The target is a Type VI secretion system protein from Alphaproteobacteria: MDSPVAVDLVFVMDADALQGVANLSAAQWFKDKGQLLLAYPTGLRVRSFELVPRRSLAYPLAAADEGVAALVFAHYPTPGTHRARVDRLKSVNVRLGRNAFTIEPGQ

The starting antibody Fv, numbered sequentially along each chain: VH: QITLKESGPTLVKPTQTLTLTCTFSGFSLSSSDMEVSWIRQPPGKALEWLASILPGNAKQNNPSLKSRLTVTKDTSKNQVVLTMTNMDPVDTATYYCARLVGGPNQTLYFGIWGQGTLVTVSS VL: DIQMTQSPSSLSTSVGDRVTITCRASQDIGKYLAWYQQKPGKAPKLLIYAASTLQSGVASRFSGSGSGTDFTFTISSLQPEDVATYFCQQDFKEPYTFGQGTKLEIK

All structures and binding effects here are predicted by computation, not measured.

## Mutant 1

Heavy-chain Leu100 grazes target Arg47, and light-chain Asp28 rests against target Pro41. What does Leu100Glu + Asp28Arg do?

Prediction: Predicted affinity falls sharply. No reliable binding mode emerges, and neither replacement can be blamed alone.

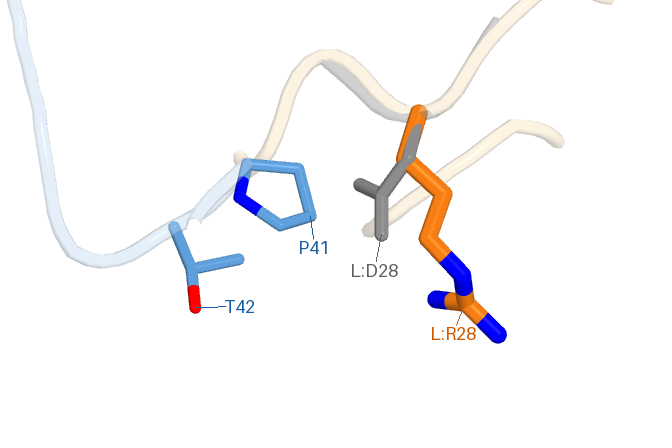
Light-chain Asp28Arg is overlaid on the earlier pose, with the old side chain gray, the new orange, and target Pro41 and Thr42 blue. Here and below, any dashes link polar atoms that lie close in one sampled model; a bond that most other predictions lack is treated as absent in the text.

## Mutant 2

Heavy-chain Gly56 brushes target Ser56, Leu57 and Ala58, while light-chain Tyr32 lies against target Arg45. How does Gly56Ser + Tyr32Asp fare?

Prediction: It is predicted to bind far worse, with its placement uncertain. Losing an aromatic surface against arginine may contribute.

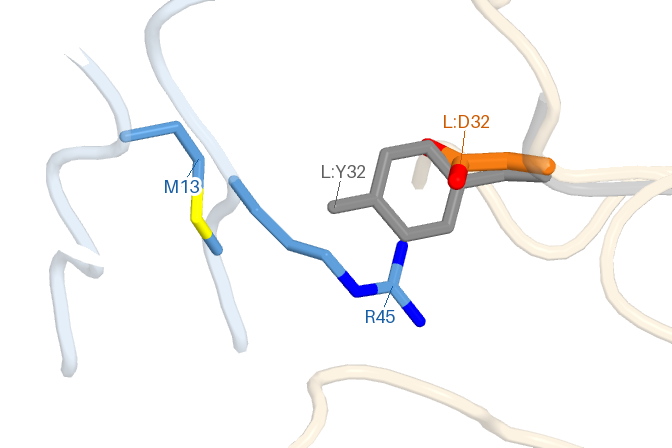
Light-chain Tyr32Asp is overlaid on the earlier pose near target Met13 and Arg45.

## Mutant 3

Heavy-chain Thr107, like Gly56, makes only slight contact, in its case with target Arg45. What follows from Gly56Val + Thr107Asp?

Prediction: Predicted affinity falls steeply, leaving no dependable pose. The slight original contacts do not explain this.

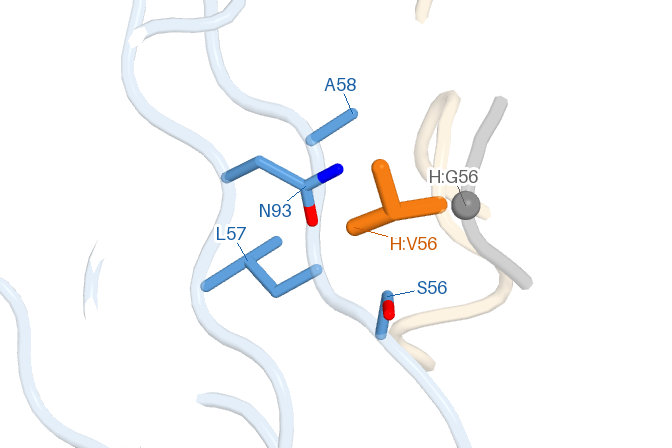
Heavy-chain Gly56Val is overlaid on the earlier pose near target Ser56, Leu57 and Ala58.

## Mutant 4

Heavy-chain Asn105 hydrogen-bonds to target Glu66's backbone, and light-chain Glu94 engages target Arg47 and Ser48. What about Asn105His + Glu94Gln?

Prediction: The mutant is predicted to bind worse, and its pose is unclear. Neutral glutamine cannot keep glutamate's salt bridge to Arg47, a possible cause.

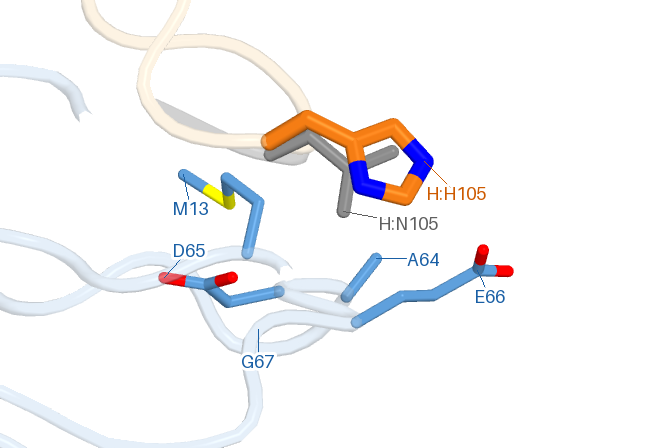
Heavy-chain Asn105His is overlaid on the earlier pose near target Asp65 and Glu66.

## Mutant 5

Heavy-chain Asn105 contacts target Glu66, while heavy-chain Gln106 touches target Phe11 and hydrogen-bonds with Arg45 and Asp65. How does Asn105Tyr + Gln106Met compare?

Prediction: Predicted affinity falls, with no reliable pose. Removing both amides may sacrifice their hydrogen bonds.

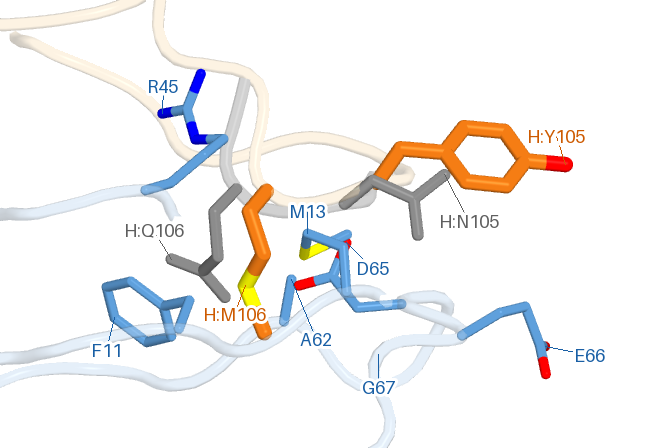
Heavy-chain Asn105Tyr + Gln106Met appears with target Phe11, Arg45, Asp65 and Glu66.

## Mutant 6

Heavy-chain Gly56Lys + Asn105Asp alters the residues beside target Ser56 and Glu66, respectively. What happens?

Prediction: Far worse binding is predicted, without a settled pose. Aspartate might repel Glu66, although the lysine could also matter.

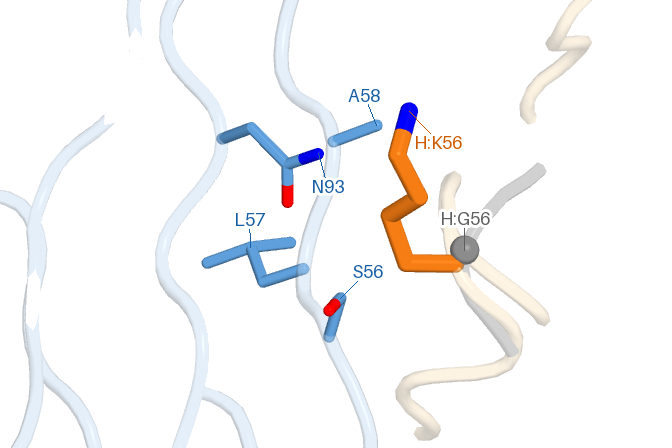
Heavy-chain Gly56Lys is overlaid on the earlier pose near target Ser56, Leu57 and Ala58.

## Mutant 7

Heavy-chain Leu108 presses against target Arg47. What is the effect of Leu108His?

Prediction: Predicted affinity falls, and the pose becomes uncertain. Nonpolar leucine probably fits along the arginine better than a polar ring does.

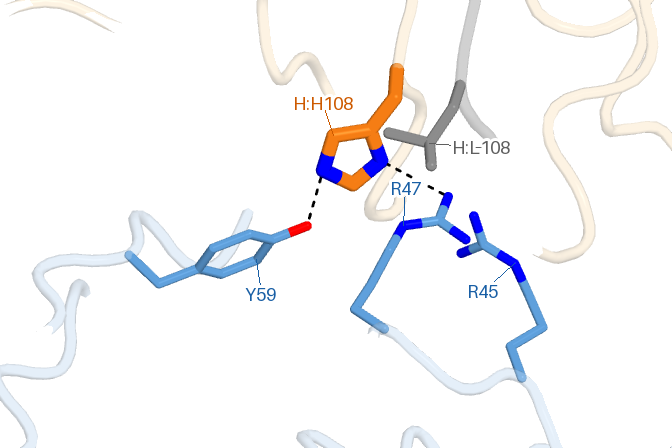
Heavy-chain Leu108His appears with target Arg45, Arg47 and Tyr59.

## Mutant 8

Heavy-chain Gly102 has no consistent target contact. What does Gly102Ile do?

Prediction: Predicted affinity rises sharply, making this the best design so far. Isoleucine settles against target Tyr59 and Pro60, probably burying nonpolar surface that glycine leaves open. Heavy-chain Gln106 also gains hydrogen bonds to both, though a few packing contacts disappear.

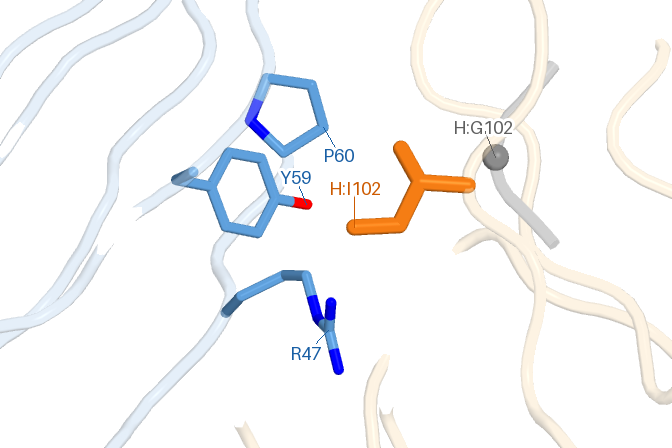
Heavy-chain Gly102Ile appears with target Arg47, Tyr59 and Pro60.

## Mutant 9

Heavy-chain Ile102 now covers target Tyr59 and Pro60, and light-chain Phe92 lies against target Arg45. How does Ile102Thr + Phe92His fare?

Prediction: It is predicted to bind worse. Histidine gains a hydrogen bond to target Pro41's backbone, but threonine only skims target Arg47 and Tyr59. Reduced nonpolar packing at either position could be responsible.

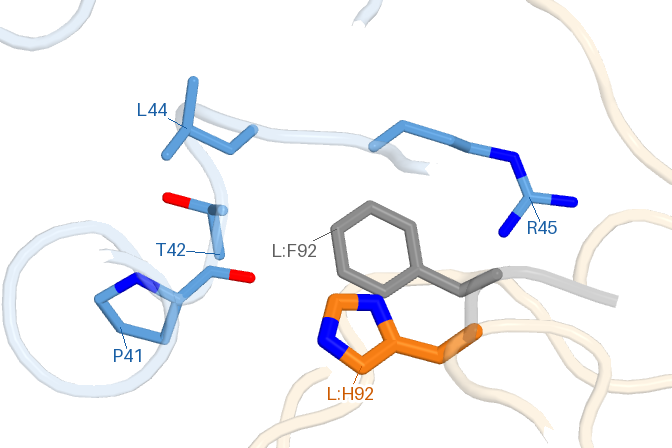
Light-chain Phe92His appears with target Pro41, Thr42, Leu44 and Arg45.

## Mutant 10

Heavy-chain Pro55 grazes target Ser56, while heavy-chain Gln60 hydrogen-bonds to target Arg47 and Ser48 and rests on Phe49. What about Pro55Leu + Gln60Gly?

Prediction: Predicted affinity falls. Leucine reaches target Ala58, but glycine loses glutamine's bonds and packing, which likely outweighs the gains.

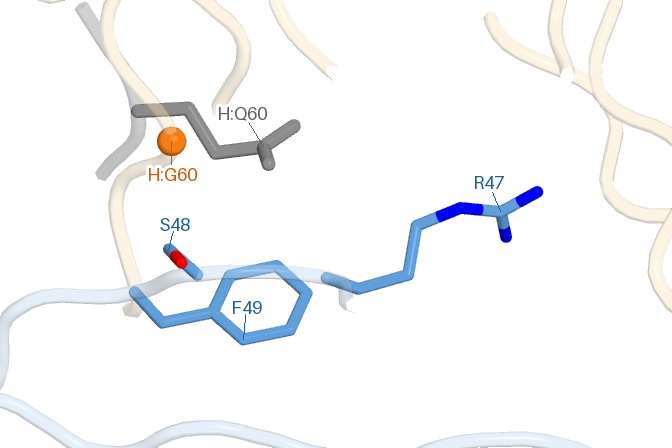
Heavy-chain Gln60Gly appears with target Arg47, Ser48 and Phe49.

## Mutant 11

Heavy-chain Gly56 now brushes target Leu51, Arg55 and Ser56. What does Gly56Asp do alone?

Prediction: The mutant is predicted to bind far worse, with no trustworthy pose. Aspartate may hold its charge awkwardly close to the loop backbone, but the contacts establish no cause.

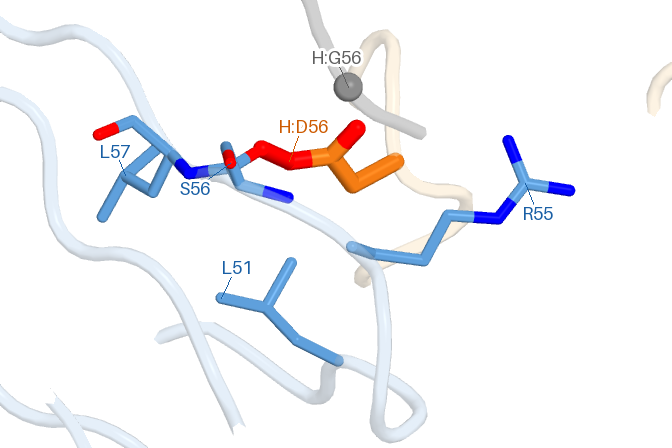
Heavy-chain Gly56Asp appears with target Leu51, Arg55, Ser56 and Leu57.

## Mutant 12

Heavy-chain Gly56 borders target Arg55, and heavy-chain Gln106 now contacts target Phe11, Arg45, Tyr59 and Pro60. How does Gly56Lys + Gln106Glu compare?

Prediction: Predicted affinity falls steeply, and placement is uncertain. Each may face a like charge: lysine near target Arg55, glutamate near target Asp65.

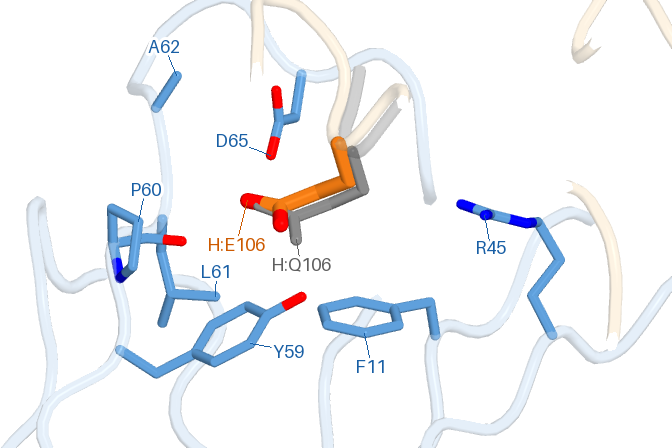
Heavy-chain Gln106Glu is overlaid on the earlier pose near target Phe11, Tyr59 and Asp65.

## Mutant 13

Light-chain Phe92 meets target Arg45 through packing and a backbone hydrogen bond. What follows from Phe92Leu?

Prediction: Worse binding is predicted. The backbone bond survives but the packing goes, suggesting that the flat aromatic ring matters.

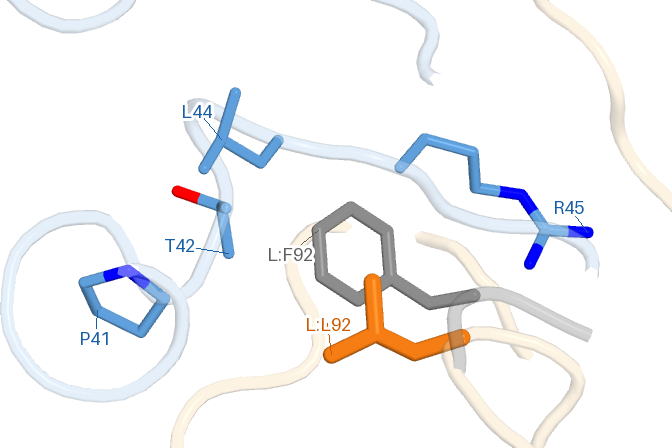
Light-chain Phe92Leu appears with target Pro41, Thr42, Leu44 and Arg45.

## Mutant 14

Heavy-chain Gly56 skims target Ser56, while heavy-chain Gln106 hydrogen-bonds to target Tyr59 and Pro60. How does Gly56Glu + Gln106Arg fare?

Prediction: Predicted affinity rises, and both replacements join the best design so far. Glutamate hydrogen-bonds to Ser56's backbone, perhaps reaching where the shorter aspartate cannot. Arginine trades the Tyr59 and Pro60 bonds for a salt bridge with target Asp65, and light-chain Glu94 regains its bridge to target Arg47. Either replacement could drive the gain.

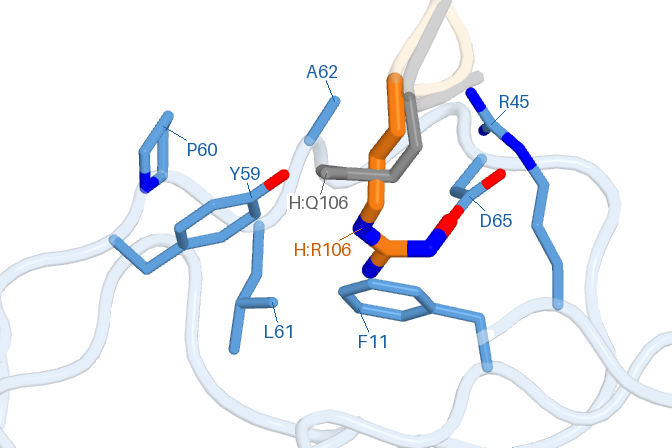
Heavy-chain Gln106Arg appears with target Phe11, Arg45 and Asp65.

## Mutant 15

Heavy-chain Asn57 lightly touches target Glu50, Leu51 and Arg55, and light-chain Lys93 grazes target Leu37. What does Asn57Gly + Lys93Arg do?

Prediction: It is predicted to bind better and becomes the best design so far. Glycine makes little contact, whereas arginine hydrogen-bonds to the target backbone at Leu37, Tyr40, Pro41 and Leu44. Its branched tip offers more donors than lysine's, a plausible explanation, though glycine may contribute too.

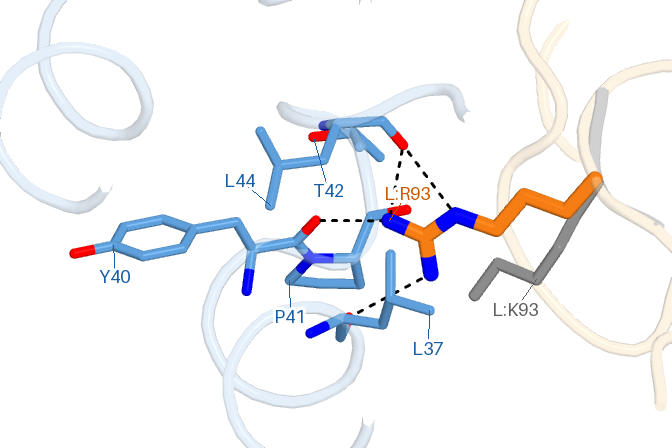
Light-chain Lys93Arg appears with target Leu37, Tyr40, Pro41 and Leu44.

## Mutant 16

Heavy-chain Asn61 just reaches target Glu50. What is the effect of Asn61Asp?

Prediction: Predicted affinity is essentially unchanged, and the replacement is not kept. Aspartate sits near the like-charged Glu50, perhaps too peripherally to matter.

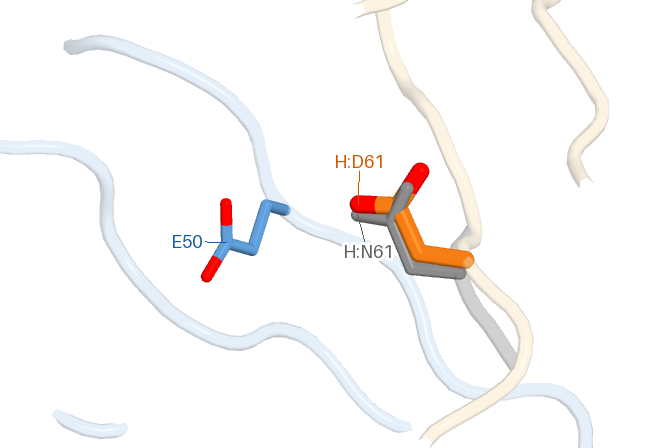
Heavy-chain Asn61Asp appears with target Glu50.

## What the target wants

Mutant 15 is the overall best, with a confidently modelled interface and far better predicted binding than the start. It carries heavy-chain Gly56Glu + Asn57Gly + Gly102Ile + Gln106Arg and light-chain Lys93Arg.

Its sequence: VH: QITLKESGPTLVKPTQTLTLTCTFSGFSLSSSDMEVSWIRQPPGKALEWLASILPEGAKQNNPSLKSRLTVTKDTSKNQVVLTMTNMDPVDTATYYCARLVIGPNRTLYFGIWGQGTLVTVSS VL: DIQMTQSPSSLSTSVGDRVTITCRASQDIGKYLAWYQQKPGKAPKLLIYAASTLQSGVASRFSGSGSGTDFTFTISSLQPEDVATYFCQQDFREPYTFGQGTKLEIK

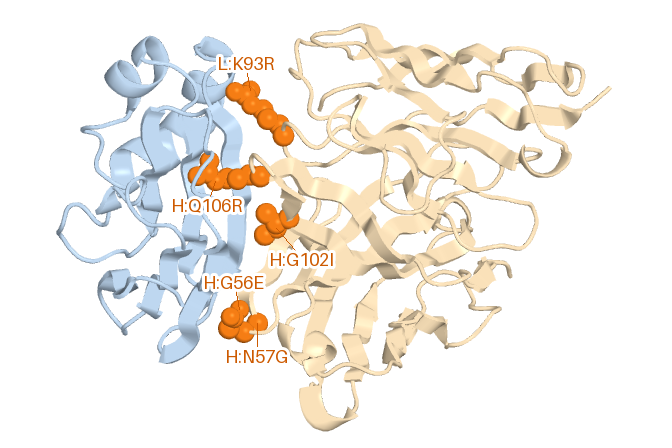
The final complex shows the target pale blue and the binder pale orange, with side chains that differ from the start as orange spheres.

The predictions favor a binder that surrounds target Arg45 and Arg47 with both acids and packing surfaces. Light-chain Asp91, Tyr32 and Phe92 meet the first, while heavy-chain Glu35, Leu108 and the hydrogen-bonding Gln60 meet the second. Nearby, heavy-chain Leu54 and Ala58 cover target Phe49, and heavy-chain Lys66 pairs with target Glu50.

The clearest predicted gain comes from nonpolar isoleucine at heavy-chain 102, against target Tyr59 and Pro60. Paired replacements also support arginine at heavy-chain 106, facing target Asp65, and at light-chain 93, facing the target backbone.

The predictions disfavor histidine at heavy-chain 108, leucine at light-chain 92 and, less certainly, loss of heavy-chain Gln60 or light-chain Tyr32. Heavy-chain 56 calls for care: glycine and glutamate appear in favored designs, but aspartate alone, and serine, valine or lysine in pairs, give far worse predicted binding.